# Fitting a nanobody to the charged helices of a TetR/AcrR family regulator

The site on this target, a TetR/AcrR family transcriptional regulator from Actinomycetes, posed a problem of mixed chemistry. Its helices displayed many glutamates, with arginines close beside them and only a few nonpolar side chains. A binder had to accommodate both signs of charge while covering groups that are costly to take out of water.

Target sequence: MGVMMGGRRGDTREQIRRVALELFAEQGYEKTSLREIAERLGVTKAALYYHFKTKEDIIASLFEEVGERMDELVTWAKSQPMTREHRIEVLERYAEMMRGPAGDLMRFMSQNQQEVRDLKPGEDARARFRSLARVLADDRDPVVDQLRARLSIMSLHMSVFLTNDMDISDDQRHEAALEIAMELIDGSRSRAPGRRPAN

Starting nanobody (VHH): QVQLVESGGALVQPGGSLRLSCAASGRTSSIFSMRWYRQAPGKEREWVAYISLAIPLSLYEDSVKGRFTISRDDARNTVYLQMNSLKPEDTAVYYCAAKTSRDYTLKRYWGQGTQVTVSS

Structure prediction before any mutation:
């Protein structure tokens, strides 16, 4: 009888992507070759080619994985009533996503803006961002709440672009962005006592 | 992978105080945040309080704000819920829950619950 497959291939592909991103950051996307990635990883060029034929394929795989995780997040977020607790959980899941491949992608895009401009995934990413934001606050909500939702999500992924020139760790950036996002979505730190948002 | 044990539930009089504990064991380093929920007889489980283990943030459901305080002791892997000015409406089984990160995905784990009864 057939056996359900579990793949060590996922671990190797992830290692290739991480080494590739390290080299792209050190010497630039255009100047990095698959051979250099294989050498850094300690594998043969043939072994790397088994997983990726080009460096563009490496980046495309990252866009694909992030897109799938975003689609899953949006689907899950829509499946639950939008309570205060659910908004917190949506932001937690998105923030955690930014610690993984999605954050790696944001760092790559911030470092290689001209090279990624011609890639289709940018429009898809903006559409996914809008979908997540509309789960948190939709057209029926006050404009201020719609903006709070968008700024909350944006703080989590735009922090990578906005802190390019700052000497801070990934952890410092992540924590600061999360604190700002939570403050925005809840509104508790900026609200006057007794004021209640309309409808 | 994470086990949670609540304790401290008791019978108290209205206006009284009680402190609940939620001790975590197992892969506690993966815990991202902790929450308290409660479930009164015949009602759905509701969120009560939240504490982030990543940033200095605690949040409360409106009906308990000002009366309940969530806090943590990282050395003991324990989260507390200090409940003051208790009301009969606070009667419920109180559950803690942990959100853990694995492969950049959050999973939820529940404790067994501890009974709090506010009655004269």
């Amino acid at each position: 009888m057939g056996v359900m497959m579990g793949g060590r291939r996922g671990d190797t592909r992830e290692q290739i992507r991480r080494v590739a991103l390290e080299l792209f950051a050190e010497q630039g996307y255009e100047k990095t070759s698959l051979r250099e990635i294989a050498e850094r990883l300690g594998v043969t060029k043939a072994a790397l080619y088994y997983h990726f034929k080009t460096k563009e394929d490496i980046i495309a795989s990252l866009f694909e994985e992030v897109g799938e995780r975003m689609d899953e997040l949006v689907t899950w977020a829509k499946s639950q009533p939008m309570t205060r607790e659910h908004r917190i959980e949506v932001l937690e899941r998105y923030a955690e996503m930014m610690r993984g491949p999605a954050g790696d992608l944001m760092r790559f895009m911030s470092q290689n803006q001209q090279e990624v401009r011609d890639l289709k995934p940018g429009e898809d990413a903006r559409a996914r961002f809008r979908s997540l934001a509309r789960v948190l606050a939709d057209d029926r909500d006050p404009v201020v709440d719609q903006l709070r939702a968008r700024l909350s999500i944006m703080s989590l992924h735009m922090s990578v672009f906005l802190t390019n020139d700052m000497d801070i760790s990934d952890d410092q950036r992540h924590e600061a962005a999360l604190e700002i996002a939570m403050e925005l979505i809840d509104g508790s730190r900026s609200r006057a006592p007794g004021r209640r948002p309309a409808n | 992978q994470v086990q949670l044990v609540e304790s401290g539930g008791a019978l108290v009089q209205p206006g009284g105080s009680l402190r609940l504990s939620c001790a975590a064991s197992g892969r506690t380093s993966s815990i991202f945040s902790m929450r308290w929920y409660r479930q009164a007889p015949g009602k759905e489980r509701e969120w009560v309080a939240y504490i982030s283990l990543a940033i200095p943030l605690s949040l409360y459901e409106d009906s308990v704000k000002g009366r309940f305080t969530i806090s943590r002791d990282d050395a003991r892997n324990t989260v507390y819920l200090q409940m003051n000015s208790l009301k009969p409406e606070d009667t419920a089984v109180y559950y803690c829950a942990a959100k853990t990160s694995r492969d950049y995905t959050l999973k939820r784990y529940w404790g067994q619950g501890t009974q709090v009864t506010v009655s004269s």

All structures and effects described here came from calculation, and none from experiment. Residues are numbered sequentially along each chain, not by an antibody scheme. Each candidate carried one replacement in the nanobody and was compared with the parent sequence, meaning the best design up to that point.

## Ile55 to Val

Shortening Ile55 to Val in CDR2 sent computed binding sharply down. The isoleucine had rested against Glu175, Leu178 and Glu179 on a target helix, whereas the valine candidate could not be placed reliably on the target. Valine is only one carbon smaller, so the reach of this side chain probably mattered. Ile55 was retained.

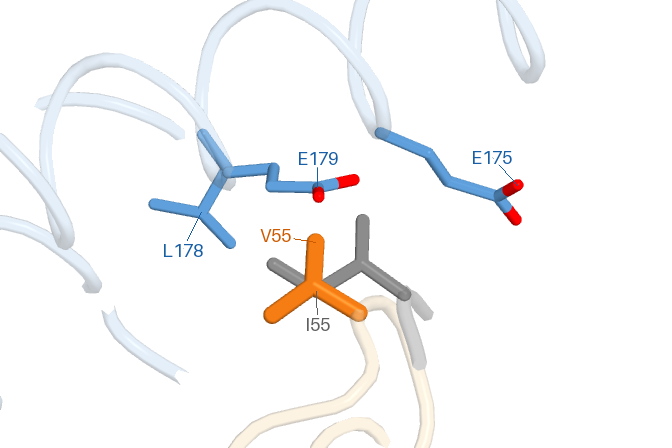
Ile55 to Val near target Glu175, Leu178 and Glu179, with the old side chain in gray, the new one in orange and target residues in blue. These views use one predicted model apiece and draw its polar contacts as dashes; a bond that most other predictions lack is treated as absent in the text.

## Ala54 to Ile

Next door in CDR2, Ala54 to Ile left predicted affinity about the same. Alanine had only grazed target Glu175, while isoleucine lay against both Glu175 and Leu178. The added packing may have been offset by the cost of shielding a carboxylate from water, and the replacement was not kept.

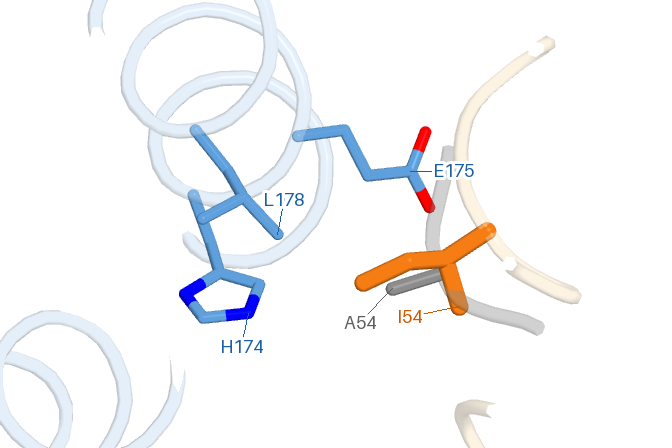
Ala54 to Ile beside target His174, Glu175 and Leu178.

## Leu106 to Arg

The calculation strongly disfavored Leu106 to Arg in CDR3. Leucine had nestled among target Glu92, Arg93 and Glu96, and with arginine no trustworthy binding arrangement emerged. Although those target residues are charged, their stems are hydrocarbon and plausibly suited leucine better than a long cation that would also have to tolerate Arg93.

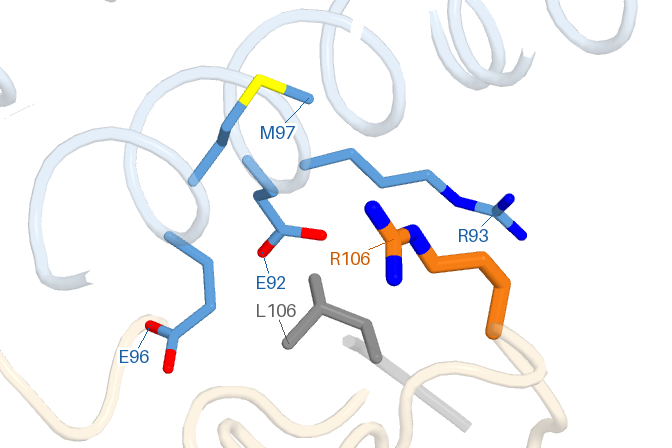
Leu106 to Arg, laid onto the pose of the parent sequence, with target Glu92, Arg93, Glu96 and Met97.

## Ile55 to Tyr

Predicted affinity was lower with Ile55 to Tyr. The modelled complex was too uncertain to show what replaced the packing of isoleucine against target Glu175, Leu178 and Glu179. Together with the valine result, this suggested a preference for a particular aliphatic size and shape, which an aromatic ring did not supply.

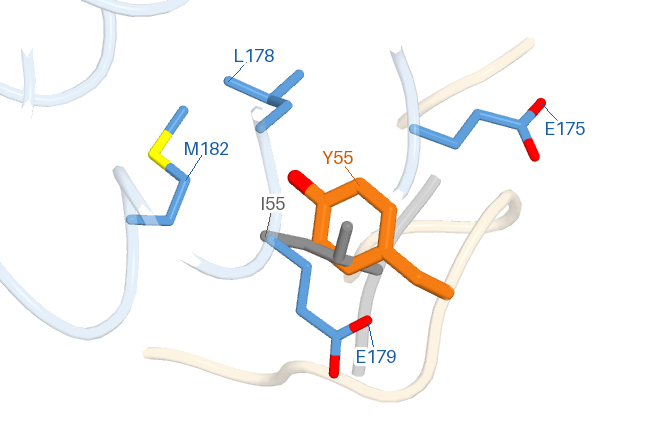
Ile55 to Tyr with target Glu175, Leu178, Glu179 and Met182.

## Ala54 to Lys

Computed binding went up with Ala54 to Lys. Where alanine had brushed target Glu175, lysine brushed Glu175 and Leu178, and elsewhere nanobody Asp62 lost its salt bridge to target Arg84. These contacts did not explain the gain. Longer-range attraction to the acidic helix is one possibility, consistent with the lack of benefit from neutral isoleucine. This candidate became the parent sequence.

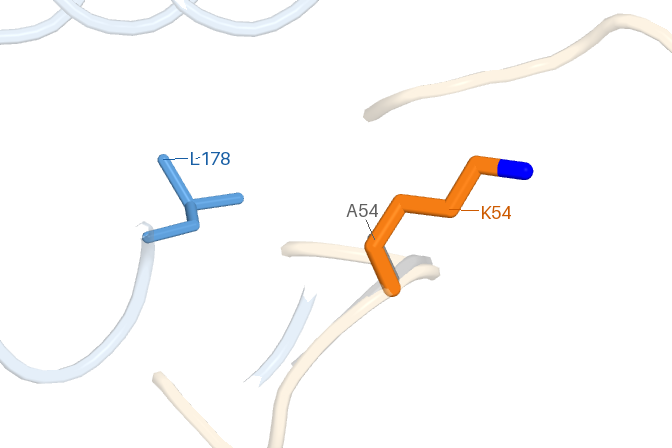
Ala54 to Lys next to target Leu178.

## Lys54 to Tyr

Changing the newly installed Lys54 to Tyr was disfavored by the calculation. The ring settled against target Arg99, His174 and Leu178, in place of the light touch of lysine on Glu175 and Leu178. As with isoleucine, closer packing here brought no advantage, which suggested that the positive charge was worth more. Lys54 stayed.

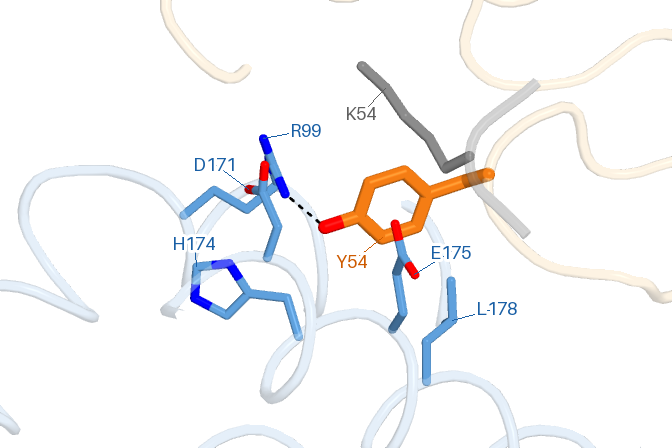
Lys54 to Tyr among target Arg99, Asp171, His174, Glu175 and Leu178.

## Thr105 to Gly

In CDR3, Thr105 to Gly lowered predicted affinity. Threonine had made glancing contact with target Arg69 and Glu96, and glycine kept only the latter. Nanobody Lys99 also stopped packing against target Glu89. Because so little direct contact was at stake, the threonine may have served mainly to hold the loop in shape, a job that flexible glycine does poorly.

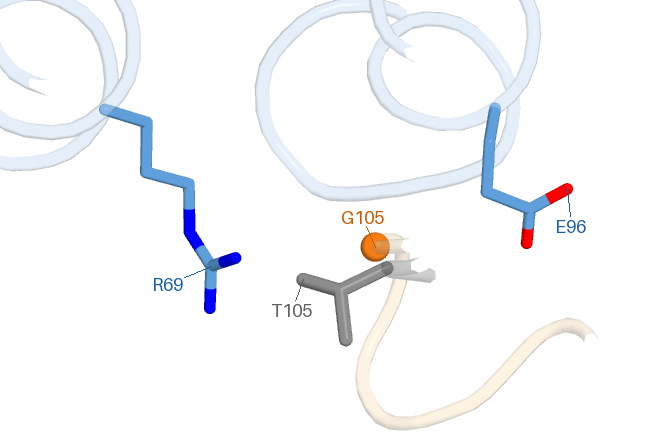
Thr105 to Gly with target Arg69 and Glu96.

## Tyr104 to His

Computed binding went down steeply with Tyr104 to His, also in CDR3. Tyrosine had covered target Arg99, Gly100 and Pro101, but the smaller, more polar histidine no longer reached the proline. Nanobody Lys99 lost its packing against target Glu89, and the return of the salt bridge from nanobody Asp62 to target Arg84 did not compensate. A broad ring probably suited the exposed backbone and proline surface here.

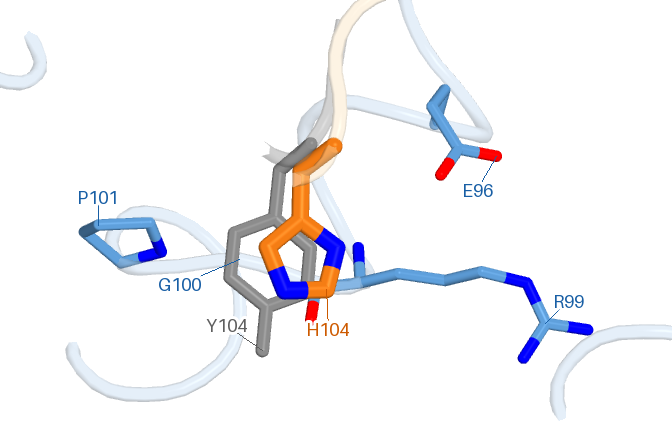
Tyr104 to His near target Glu96, Arg99, Gly100 and Pro101.

## Leu59 to Phe

The calculation was indifferent to Leu59 to Phe in CDR2. Phenylalanine kept the contact of leucine with target Ile88 and extended to Met182 and Asp186. Nanobody Leu57 gained packing against target Glu179 and Glu183, and nanobody Asp62 again paired with target Arg84, but nanobody Arg35 lost its salt bridge to target Glu85. The changes apparently balanced, and Leu59 was retained.

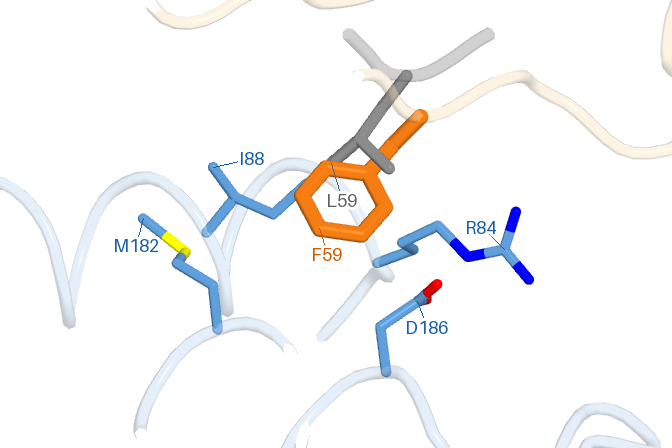
Leu59 to Phe with target Arg84, Ile88, Met182 and Asp186.

## Leu106 to Val

Leu106 to Val gave a lower predicted affinity. The shorter side chain still met target Arg93 and Glu96 but lost Glu92. Nanobody Thr105 gained a hydrogen bond to target Arg69, while nanobody Phe32 and Lys99 lost their packing against target Leu178 and Glu89, respectively. Nonpolar character alone seemed insufficient here without the length of leucine.

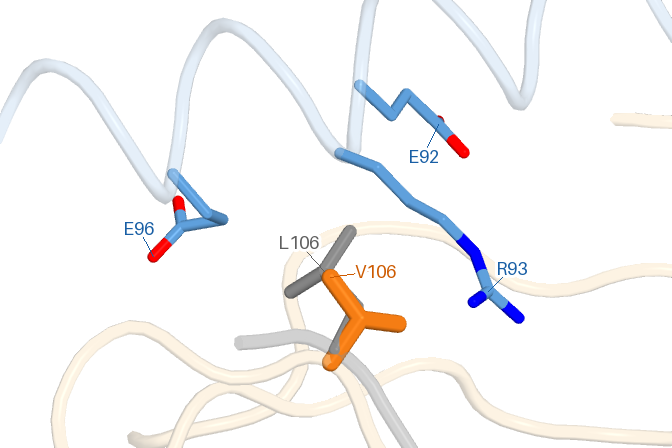
Leu106 to Val against target Glu92, Arg93 and Glu96.

## Ser33 to Asp

In CDR1, Ser33 to Asp was heavily disfavored by the calculation. The serine hydroxyl had formed a hydrogen bond with target Glu92, and the aspartate candidate yielded no dependable model of the complex. The likely cause was the exchange of a small hydrogen-bond donor for a carboxylate that would repel the glutamate.

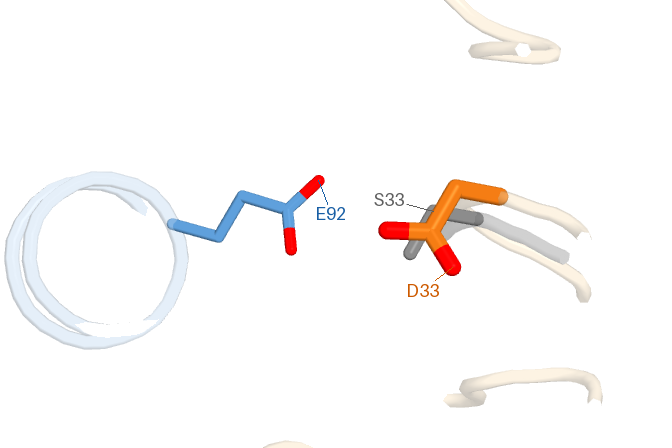
Ser33 to Asp beside target Glu92.

## Ser101 to Asp

Predicted affinity was far lower after Ser101 to Asp in CDR3. Serine had sat against target Glu96 and hydrogen-bonded to it. With aspartate, the placement of the nanobody became uncertain, so new contacts could not be read. As at position 33, an acid would presumably have faced another acid at close range.

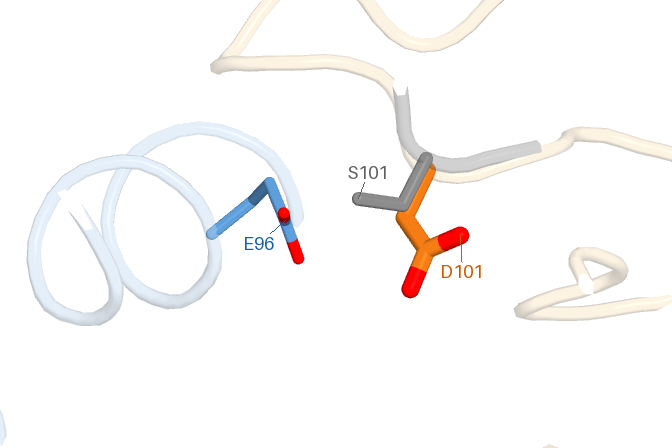
Ser101 to Asp beside target Glu96.

## Leu53 to Trp

The calculation favored Leu53 to Trp in CDR2. Neither residue made a consistent contact with the target, so the interface offered no direct explanation. The larger ring may have steadied the loop that presents nanobody Lys54 and Ile55, although that is conjecture. Trp53 was carried forward with Lys54 in the parent sequence.

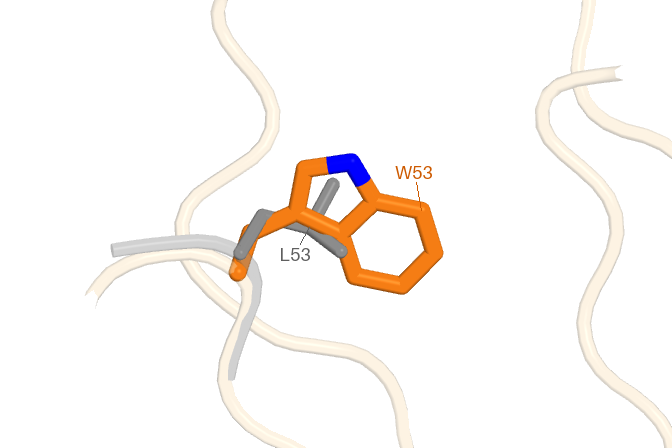
Leu53 to Trp, with no target residue near enough to be drawn.

## Arg108 to Lys

Computed binding was essentially unchanged by Arg108 to Lys in CDR3. Arginine had formed a salt bridge with target Glu89, and lysine paired with both Glu85 and Glu89. Nanobody Ser101 also gained packing against target Glu96. Either cation appeared adequate for this acidic patch, and the parent sequence kept Arg108.

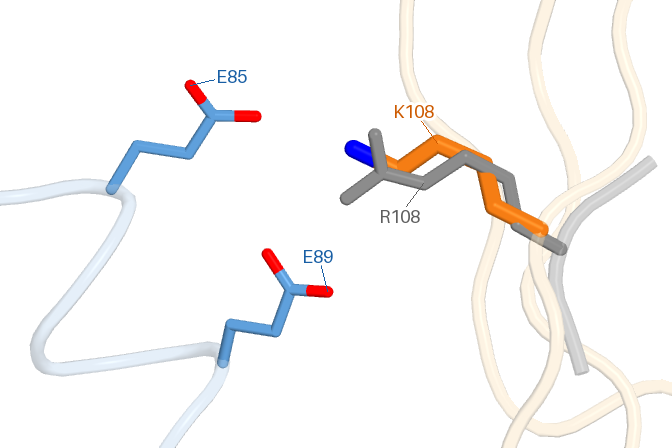
Arg108 to Lys with target Glu85 and Glu89.

## Lys99 to Leu

Predicted affinity was higher with Lys99 to Leu in CDR3. Lysine had formed a salt bridge with target Glu89 but also lay near the positive charge of target Arg93. Leucine kept the packing against Glu89 and gave up both electrostatic interactions. Nanobody Arg35 and Ser101 gained packing against target Glu85 and Glu96, respectively, and nanobody Leu106 gained a backbone hydrogen bond to target Arg93.

Relief from repulsion, with closer seating of the loop, probably outweighed the lost ion pair. Leu99 joined Trp53 and Lys54 in the parent sequence.

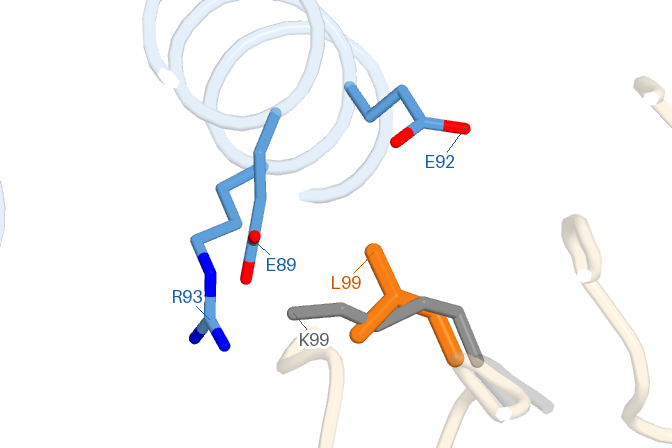
Lys99 to Leu near target Glu89, Glu92 and Arg93.

## Ser33 to His

With Ser33 to His, computed binding went down. Histidine preserved the hydrogen bond to target Glu92 and added packing there, but the surrounding network shifted. Nanobody Arg35 traded its salt bridge with target Glu92 for one with Glu89 and a hydrogen bond to the backbone of Glu85. Target Glu85 meanwhile lost its hydrogen bond to nanobody Tyr37 and its salt bridge to nanobody Arg108. The ring seemed too bulky to leave its neighbors undisturbed.

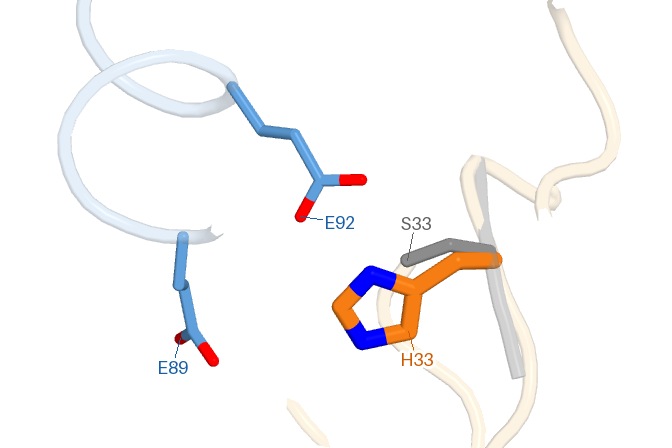
Ser33 to His with target Glu89 and Glu92.

## Leu106 to Glu

Leu106 to Glu made predicted affinity much lower. Glutamate still lay against target Arg93, but the packing with Glu92 and Glu96 and the backbone hydrogen bond to Arg93 were gone. Nanobody Phe32 and Trp47 lost their packing against target Leu178 and Arg84, respectively, and nanobody Ser101 lost its hydrogen bond to target Glu96. Nanobody Lys54 also came near the like charge of target Arg99. Repulsion from the flanking glutamates plausibly unsettled the wider interface.

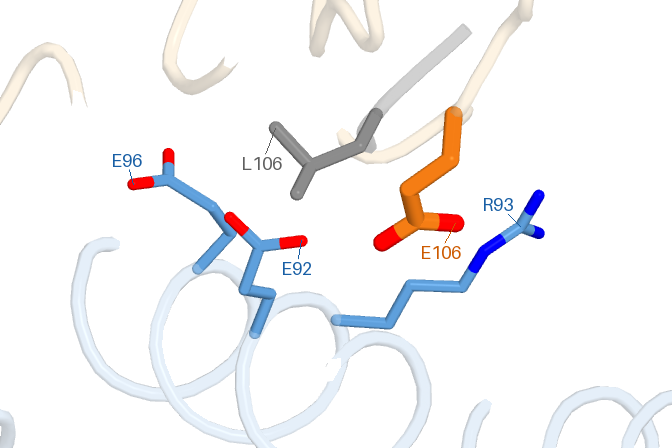
Leu106 to Glu among target Glu92, Arg93 and Glu96.

## Arg35 to Tyr

In CDR1, Arg35 to Tyr was neither favored nor disfavored by the calculation. Arginine had leaned on target Glu85 and formed salt bridges with Glu85 and Glu92, whereas tyrosine offered a hydrogen bond to Glu92. Nanobody Leu99 gained packing against that same glutamate, while nanobody Tyr37 and Arg108 lost their polar links to target Glu85. A neutral donor with extra packing could apparently stand in for the charge. The parent sequence kept Arg35.

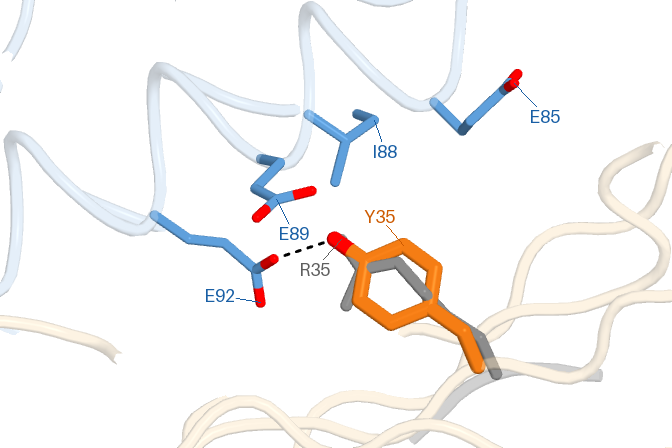
Arg35 to Tyr with target Glu85, Ile88, Glu89 and Glu92.

## Leu53 to Trp, Ala54 to Lys and Lys99 to Leu together

The best design of the series combined Trp53, Lys54 and Leu99. Its predicted affinity was far higher than that of the starting nanobody, and its interface was modelled with confidence.

Final nanobody: QVQLVESGGALVQPGGSLRLSCAASGRTSSIFSMRWYRQAPGKEREWVAYISWKIPLSLYEDSVKGRFTISRDDARNTVYLQMNSLKPEDTAVYYCAALTSRDYTLKRYWGQGTQVTVSS

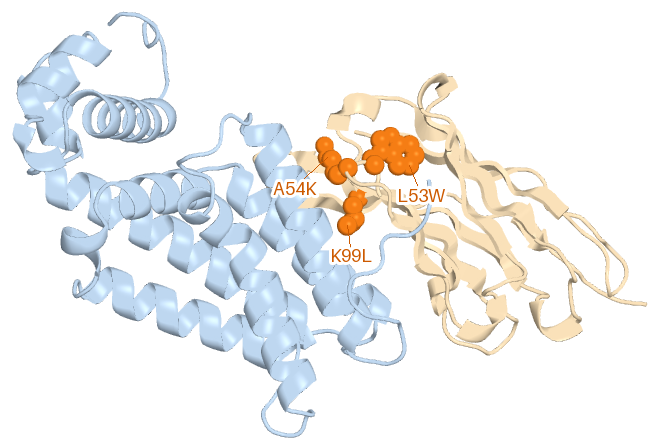
The whole final complex, with the target in pale blue, the nanobody in pale orange and the side chains of Trp53, Lys54 and Leu99 as orange spheres.

## What this target asked of a binder

Despite the charge on the site, the predictions favored well-fitted, uncharged side chains at the most sensitive nanobody positions. These were isoleucine at 55 against the target helix around Leu178, tyrosine at 104 across target Arg99 to Pro101, and leucine at 106 among target Glu92, Arg93 and Glu96. Small hydroxyl donors were preferred at 33 and 101, facing target Glu92 and Glu96. Nanobody Phe32, Tyr37, Trp47 and Tyr50 also contributed to the modelled interface, but were never varied.

The predicted value of positive charge depended on its neighbors. Lysine was favored at nanobody position 54, either cation served at 108, and tyrosine could replace arginine at 35. At 99, close to target Arg93, leucine was preferred to lysine. Tryptophan was favored at 53 without any steady contact.

The calculations argued against acids at nanobody positions 33, 101 and 106, arginine at 106, and smaller side chains at 55, 104, 105 and 106. They also disfavored the rings tried at 33, 54 and 55. Extra packing at 54 or 59 brought no predicted gain, so matching shape and local charge appeared to count for more than enlarging the interface.